Side-chain edits in a nanobody against a DUF6894 protein

The target is a DUF6894 domain-containing protein from an unclassified Mesorhizobium.

Target sequence: MTRYFFHVDNGTFIPDEDGVDLPDLDAARMEAVRAAGEMINDAKQSFWDHMTPWIMNVTDDQDRLLFTLQFAAKVPSGEARYIPGSSEHETKNPPDGASG

Starting nanobody, numbered sequentially along the chain: EVQLLESGGGEVQPGGSLRLSCAASGFTIGFSTTSWYRQAPGKQREWVSTIDVNGRTDYAESVKGRFTISRDNAKNTLYLQMSSLRAEDTAVYYCAKGRHMFVWDIRHDESYGYWGQGTLVTVKP

The two are predicted to dock like this:
């Protein structure tokens, strides 16, 4: 069990003063995604009103940054066309489990 | 240490109003989910209202339209404004702080790790 802290910045900094005891980093990643989904959905109107990136920084009890989640919207400033299947290729073989 | 201290209870006539306060220390009220609960004599503690970190509020159906939860972050204080009080509102009222900002089954007291001592509200028959 390790205590993880889920700090949110959505234009306003909302620190996690309590933390959550979880068995490992994989559990912290799952909890982060679950909580982010609920918090973002709960604030969907405000998200569009402000267009501020929604950021979650997850730390351990020594304030070591373990990973960051980010949810953001971009609106083209001019004409932009969607090209189906046009995504940046990952350059190499599969990701590891530690990205934030 | 986390502490919650309720005040503002008392006797009131039916149809009357009261404002309860919950002074918080050891944590920042604006960074937590906080709730009011109540317990009538011989009954189980029941959820009354919640305010979350985003300021979103929710209410038990039995109090909706009559009670308003709010907070003052500068005073680190939670409030419950009660109006149109009825005899069935007689109870000890408790404020509660969630275990962490993300776990909120807001109608279940297991979501709350810290509780005040309570303040008695009596609505005269």
């Amino acid at each position: 069990m390790t205590r993880y802290f889920f700090h949110v910045d959505n234009g306003t900094f909302i620190p996690d003063e309590d933390g959550v005891d979880l068995p490992d980093l994989d559990a912290a990643r799952m909890e982060a995604v679950r909580a982010a989904g609920e918090m973002i959905n709960d604030a969907k109107q405000s998200f569009w009103d402000h267009m501020t990136p929604w950021i979650m920084n997850v730390t351990d009890d020594q304030d070591r940054l373990l990973f960051t989640l980010q949810f953001a919207a971009k609106v083209p400033s001019g004409e932009a066309r969607y090209i189906p299947g046009s995504s940046e290729h990952e350059t190499k073989n599969p990701p590891d489990g530690a990205s934030g | 240490e986390v502490q919650l201290l309720e005040s503002g209870g008392g006797e009131v006539q039916p149809g009357g109003s009261l404002r309860l306060s919950c002074a918080a220390s050891g944590f920042t009220i604006g960074f937590s989910t906080t709730s009011w609960y109540r317990q009538a004599p011989g009954k189980q503690r029941e959820w009354v209202s919640t305010i979350d970190v985003n300021g979103r509020t929710d209410y038990a159906e039995s109090v909706k339209g009559r009670f308003t939860i709010s907070r003052d972050n500068a005073k680190n204080t939670l409030y419950l404004q009660m109006s149109s009080l009825r005899a069935e509102d007689t109870a000890v009222y408790y404020c509660a702080k969630g275990r962490h900002m993300f776990v909120w089954d807001i109608r279940h007291d297991e979501s709350y790790g810290y509780w005040g001592q309570g303040t008695l509200v009596t609505v005269k028959p």

However plausible they seem, all structures and binding effects here are computed predictions, not measurements.

Mutant 1. The binder's Arg56 in CDR2 forms a salt bridge with target Asp42. In CDR3, His100 rests on target Val20, and Phe102 sits among target Phe6, Val8, Ala35, Met39 and Met56. What do p.Arg56Gly, p.His100Tyr and p.Phe102Ile do together?

Prediction: The mutant scores far below the starting design and has no reliable docked position. Removing a salt bridge while shrinking a hydrophobic anchor could explain this, but the three effects cannot be separated.

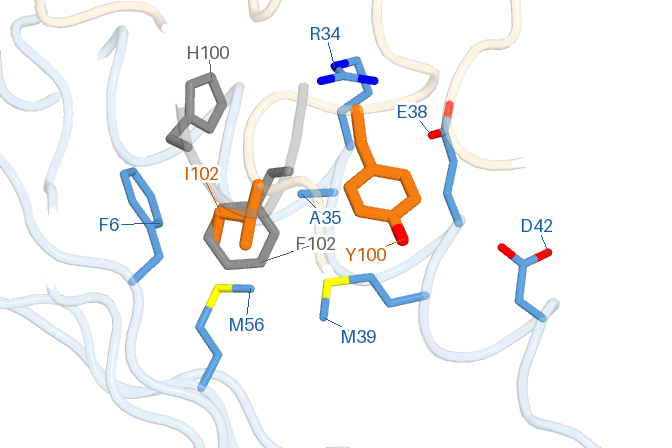
Edits p.Phe102Ile and p.His100Tyr near target Phe6, Ala35, Met39 and Met56, with old side chains gray, new ones orange and target residues blue. In every panel, a dashed line is a polar contact in that particular model; the description keeps to bonds found in a majority of the models.

Mutant 2. Binder Phe31 in CDR1 lies against target Ile14, Pro15 and Glu17, while Asn54 in CDR2 grazes target Met39 and Asp42. How does the starting design respond to p.Phe31Ser with p.Asn54Leu?

Prediction: It becomes much less likely to bind, by the model, and no dependable complex emerges. Serine probably cannot cover the target loop as a ring does, though the leucine may also contribute.

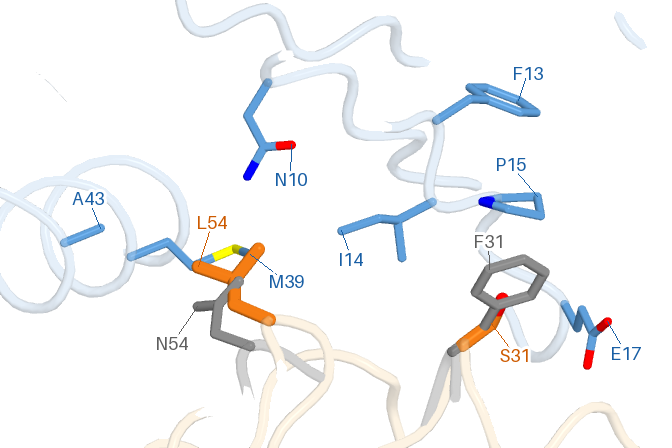
Edits p.Phe31Ser and p.Asn54Leu, with target Ile14, Pro15, Glu17 and Met39.

Mutant 3. In the binder's CDR3, Gly98 just reaches target Asp18, and Phe102 occupies the hydrophobic pocket around target Phe6 and Met39. What follows from p.Gly98Leu and p.Phe102Tyr?

Prediction: The calculation strongly disfavors the pair and cannot place the binder with confidence. Leucine may distort a loop that relies on glycine's flexibility, or the tyrosine hydroxyl may be costly to bury.

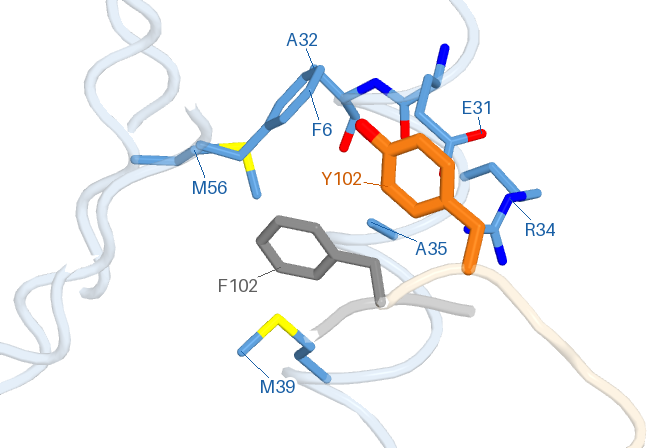
Edit p.Phe102Tyr laid onto the earlier design's pose, among target Phe6, Ala35, Met39 and Met56.

Mutant 4. Binder Asp52 in CDR2 lies close to another negative charge, target Asp42. What is the effect of p.Asp52Glu alone?

Prediction: The edit is predicted to be very harmful, leaving the binding geometry uncertain. Glutamate keeps the charge and adds reach, so it may bring the two repelling carboxylates closer.

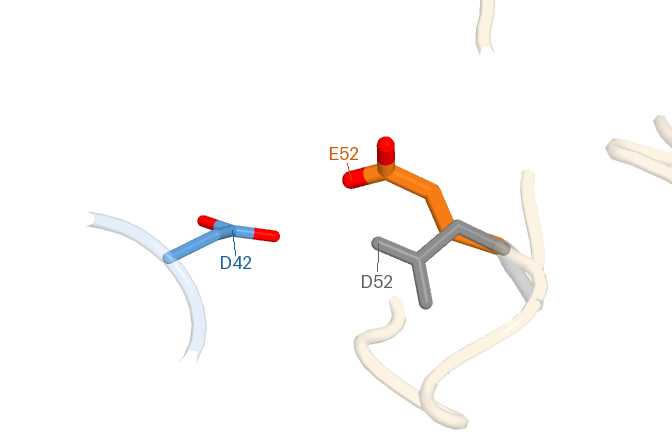
Edit p.Asp52Glu laid onto the earlier design's pose, beside target Asp42.

Mutant 5. Binder Phe31 covers target Ile14, Pro15 and Glu17, and binder Asp52 faces target Asp42. How do p.Phe31Met and p.Asp52Pro fare?

Prediction: They score far below the starting design, with no trustworthy arrangement of the two chains. Proline removes the repelling charge but constrains the backbone, and methionine lacks a flat aromatic face. Either cost could outweigh the electrostatic relief.

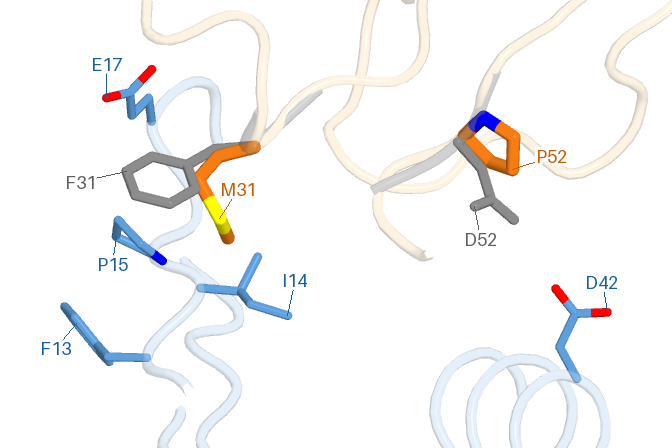
Edits p.Phe31Met and p.Asp52Pro laid onto the earlier design's pose, with target Ile14, Pro15, Glu17 and Asp42.

Mutant 6. Binder Phe102 contacts target Phe6, Val8, Ala35, Met39 and Met56, where strands meet a helix. What happens with p.Phe102Ile by itself?

Prediction: By the model, this mutant is far less likely to bind, and its placement is unresolved. Hydrophobicity alone seems insufficient: the shorter, branched isoleucine probably cannot fill the space the ring occupies. The starting design remains the best design so far.

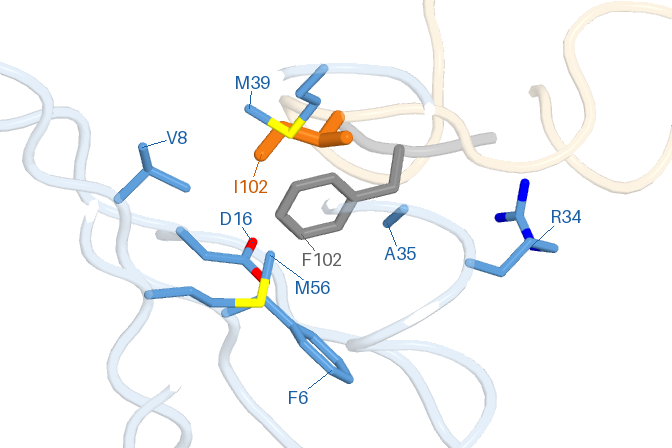
Edit p.Phe102Ile among target Phe6, Val8, Ala35, Met39 and Met56.

Mutant 7. The edit p.Phe31Tyr adds a hydroxyl to the binder ring that lies on target Ile14, Pro15 and Glu17. How does it compare?

Prediction: It scores above the starting design and is carried forward. Tyr31 keeps the same partners, while binder His100 gains a hydrogen bond to target Asp16 and packing against Asp16 and Gly19. The ring presumably preserves the fit, and a small shift in the binder's seating may account for the gains in CDR3.

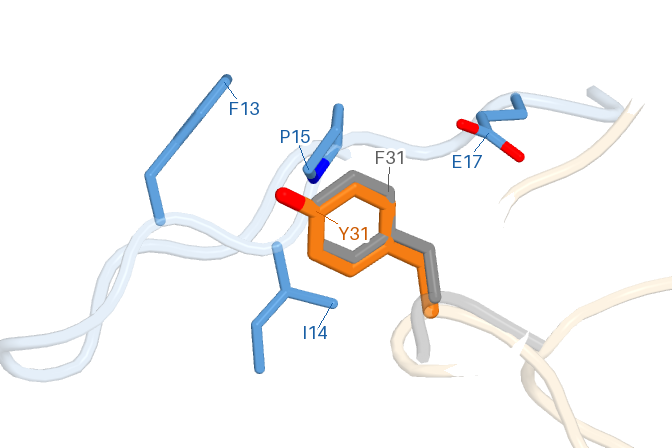
Edit p.Phe31Tyr beside target Phe13, Ile14, Pro15 and Glu17.

Mutant 8. In the binder's CDR1, Phe27 brushes target Glu17, and Tyr31 covers target Ile14, Pro15 and Glu17. Binder Arg56 leans on target Asp42 and pairs with its charge. What comes of p.Phe27Trp, p.Tyr31Gly and p.Arg56Gln?

Prediction: The combination is heavily disfavored by the calculation relative to the best design so far, and no credible complex forms. Losing both the tyrosine ring and the salt bridge is a likely cause, although the bulkier tryptophan may add to it.

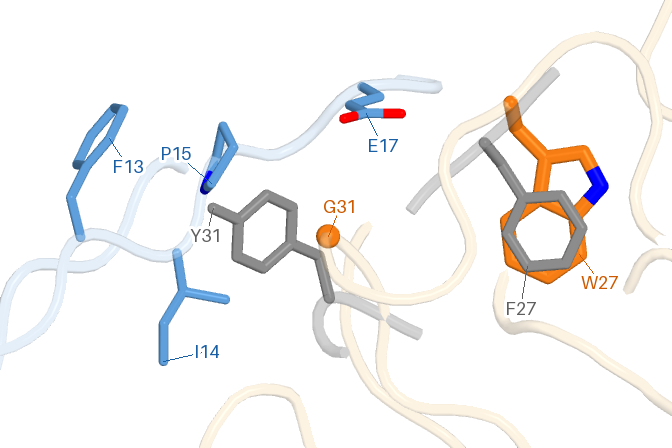
Edits p.Tyr31Gly and p.Phe27Trp near target Phe13, Ile14, Pro15 and Glu17.

Mutant 9. In the binder's CDR3, Lys97 makes a salt bridge with target Asp18, and Trp104 lies against target Arg34. What do p.Lys97Gly and p.Trp104Tyr do?

Prediction: Together they are predicted to be severely harmful, and the model settles on no clear pose. Tyrosine keeps an aromatic face, whereas glycine removes the charge pair and loosens the backbone, so suspicion falls mainly on p.Lys97Gly, without proof.

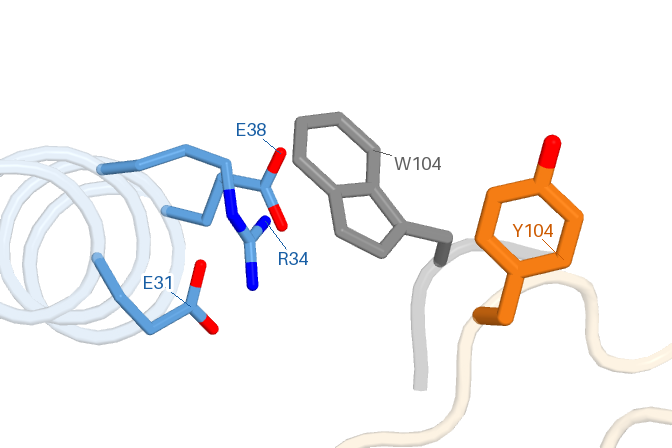
Edit p.Trp104Tyr laid onto the earlier design's pose, with target Glu31, Arg34 and Glu38.

Mutant 10. Binder His100 hydrogen-bonds to target Asp16 and nestles against Asp16, Gly19 and Val20. What does p.His100Arg change?

Prediction: The edit is predicted to be harmless but no real help, and it is not kept. Arg100 retains target Val20 and forms a salt bridge with target Glu31, but gives up Asp16 and Gly19 and approaches the positive Arg34. Elsewhere, binder Trp104 gains contact with target Glu38, and binder Asn54 loses it with target Met39. Gains and losses appear to cancel.

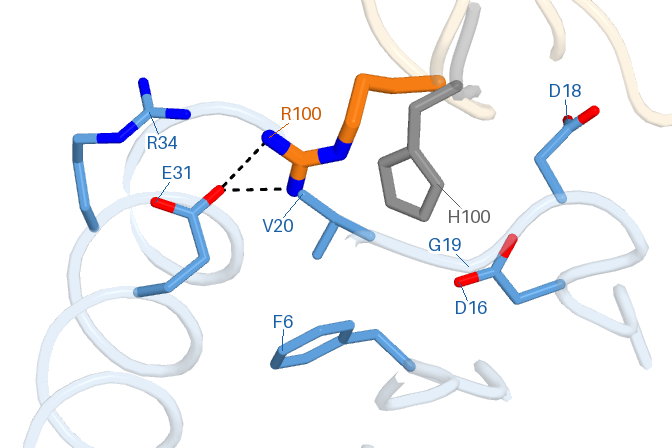
Edit p.His100Arg among target Asp16, Gly19, Val20, Glu31 and Arg34.

Mutant 11. The same binder histidine, beside target Asp16, Gly19 and Val20, becomes acidic in p.His100Glu. What is the result?

Prediction: This mutant scores below the best design so far. Glu100 still touches target Val20, but it loses the hydrogen bond to Asp16 and sits near the like charge of target Glu31. Those costs seem to outweigh a new backbone hydrogen bond from binder Phe102 to target Arg34.

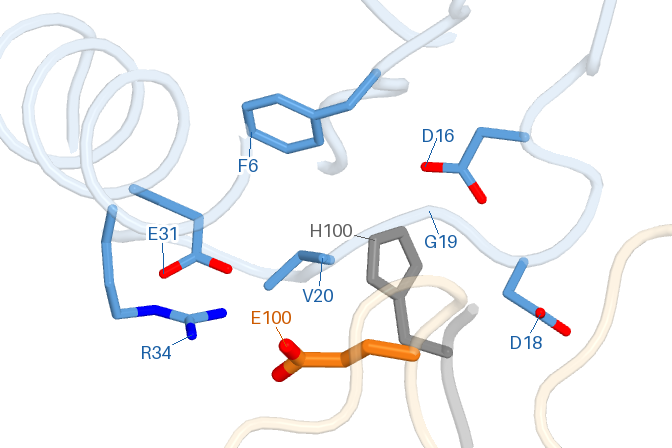
Edit p.His100Glu with target Asp16, Val20, Glu31 and Arg34.

Mutant 12. Binder Trp104 rests on Arg34 of the target helix. How does p.Trp104Arg fare?

Prediction: The calculation favors it, and it joins Tyr31 in the best design so far. Arg104 still lies against target Arg34 and adds a salt bridge with target Glu31. That attraction apparently more than pays for putting two arginines close together.

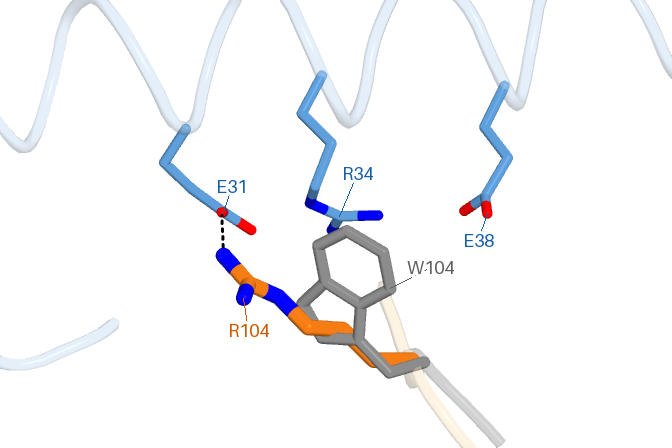
Edit p.Trp104Arg beside target Glu31, Arg34 and Glu38.

Mutant 13. Binder Tyr31 sits on target Ile14, Pro15 and Glu17. Binder Arg56 holds target Asp42 through packing, a salt bridge and a hydrogen bond to its backbone. What follows from p.Tyr31Ser and p.Arg56Tyr?

Prediction: The mutant is less likely to bind, by the model, and is set aside. Ser31 only skims target Ile14 and Pro15, and Tyr56 hardly reaches target Asp42. Both sites lose contact, so both edits may share the cost.

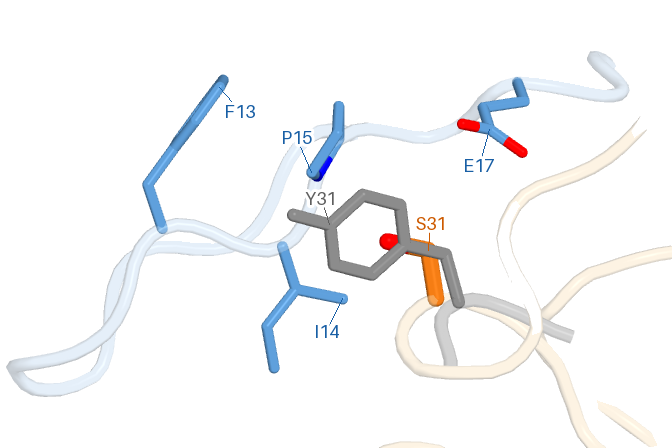
Edit p.Tyr31Ser near target Phe13, Ile14, Pro15 and Glu17.

Mutant 14. Binder Asp52 still faces the like charge of target Asp42. Binder His100 hydrogen-bonds to target Asp16 and also touches Gly19 and Val20. What do p.Asp52Asn and p.His100Tyr do?

Prediction: The pair is predicted to be helpful, and both edits are kept. Asn52 hydrogen-bonds to target Asp42. Tyr100 lies against target Phe6, Val20 and Glu31 and hydrogen-bonds to that glutamate. Binder Asn54 also gains contact with target Asp42, and binder Phe102 a backbone hydrogen bond to target Arg34. A neutral amide plausibly turns repulsion into attraction while the larger ring reaches more nonpolar surface, but neither edit is tested alone.

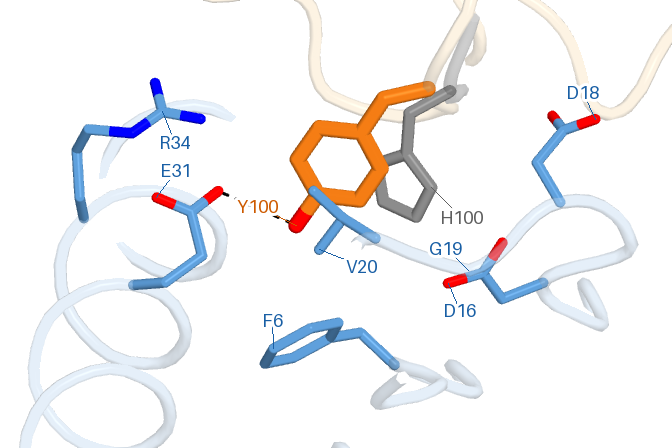
Edit p.His100Tyr among target Phe6, Asp16, Val20 and Glu31.

Mutant 15. Binder Asn54 touches target Met39 and Asp42 and hydrogen-bonds to the Met39 backbone. Binder Tyr100 contacts target Phe6, Val20 and Glu31, and binder Arg104 pairs with that Glu31 while lying on target Arg34. How do p.Asn54Ser, p.Tyr100Trp and p.Arg104Tyr compare?

Prediction: The mutant scores above the best design so far, and all three edits are carried forward. Ser54 keeps contact with target Asp42. Trp100 covers target Phe6, Gly19 and Val20 and hydrogen-bonds to Asp16. Tyr104 rests on target Arg34, with neither the salt bridge nor the repulsion. Binder Met101 trades contact with target Ile14 for a backbone hydrogen bond to target Asp18. The indole may help by combining a broad face with a hydrogen-bond donor, though the credit belongs to the set.

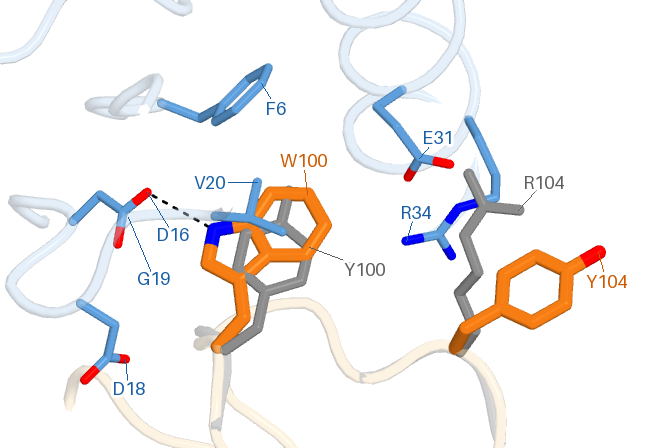
Edits p.Tyr100Trp and p.Arg104Tyr with target Phe6, Asp16, Gly19, Val20, Glu31 and Arg34.

Mutant 16. Binder Phe27 makes only glancing contact with Glu17 in the target's acidic loop. What is the effect of p.Phe27Lys?

Prediction: It is strongly disfavored by the calculation and is dropped. Yet Lys27 lies against target Glu17, hydrogen-bonds to its backbone and forms a salt bridge with target Asp18. Elsewhere, binder Arg56 loses a salt bridge with target Glu38, and binder Met101 its backbone bond to Asp18. The contacts do not explain so large a fall; perhaps the phenylalanine supports the shape of CDR1.

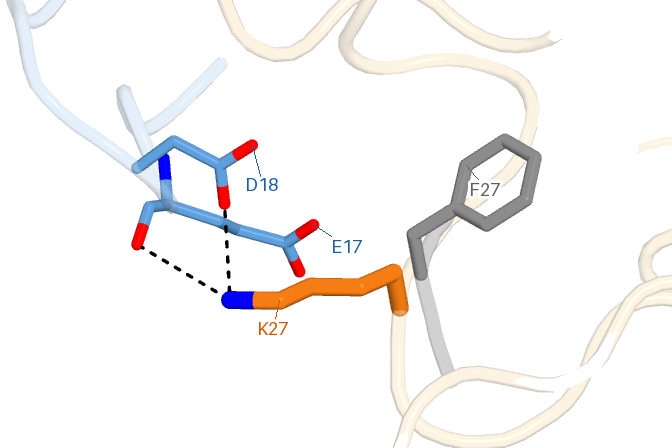
Edit p.Phe27Lys beside target Glu17 and Asp18.

Mutant 17. Binder Arg99 in CDR3 scarcely meets target Asp18 and Gly19. What does p.Arg99Lys do?

Prediction: It scores about level with the best design so far and is not adopted. Lys99 makes the same faint contacts, so exchanging one positive side chain for another probably matters little here.

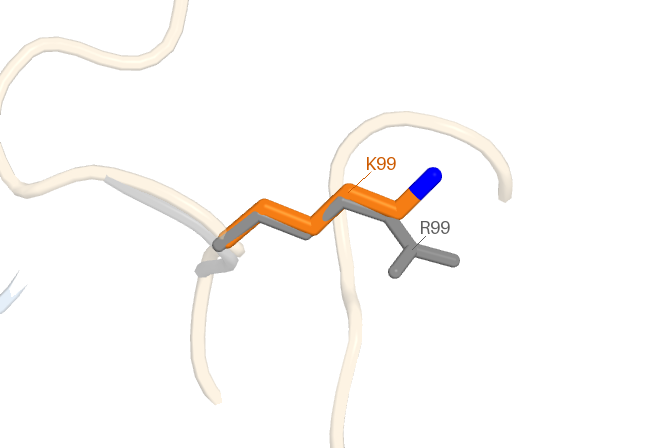
Edit p.Arg99Lys, with no target residue close enough to be drawn.

The best design overall is mutant 15, which scores far above the start and has a confidently modelled interface. Relative to the start, it carries p.Phe31Tyr, p.Asp52Asn, p.Asn54Ser, p.His100Trp and p.Trp104Tyr.

Final sequence: EVQLLESGGGEVQPGGSLRLSCAASGFTIGYSTTSWYRQAPGKQREWVSTINVSGRTDYAESVKGRFTISRDNAKNTLYLQMSSLRAEDTAVYYCAKGRWMFVYDIRHDESYGYWGQGTLVTVKP

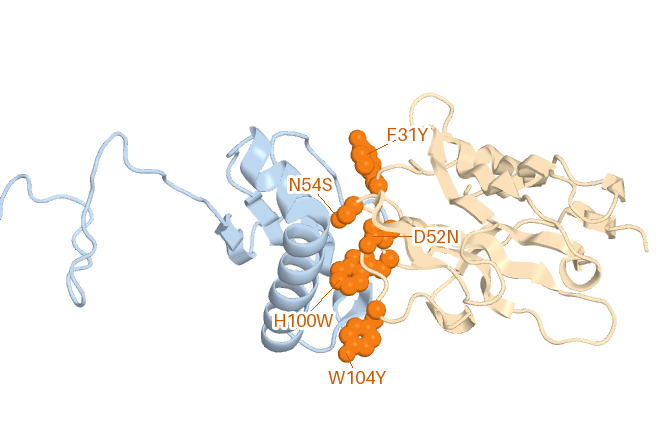
The whole final complex, with the target pale blue, the binder pale orange and side chains that differ from the start as orange spheres.

Against this target, the predictions favor aromatic anchors surrounded by well-matched polar groups. Binder position 102 is best served by phenylalanine, set against target Ala35, Met39 and Met56. Binder position 31 favors a ring over target Ile14, Pro15 and Glu17, with tyrosine ahead of phenylalanine. The leading combinations put a large aromatic with a hydrogen-bond donor at binder position 100, beside target Phe6 and Val20, and arginine or tyrosine at 104, along target Arg34.

Around these anchors, the favored design meets the target's acids with donors and positive charges: binder Thr28 with target Glu17, binder Lys97 with target Asp18, binder Asn52 with target Asp42, and binder Arg56 with target Glu38 and Asp42. Single edits to the binder argue against glutamate at 52 or 100, isoleucine at 102 and lysine at 27, despite that lysine's new contacts. Combined edits suggest, less firmly, avoiding small residues at 31 and the loss of positive charge at 56 or 97.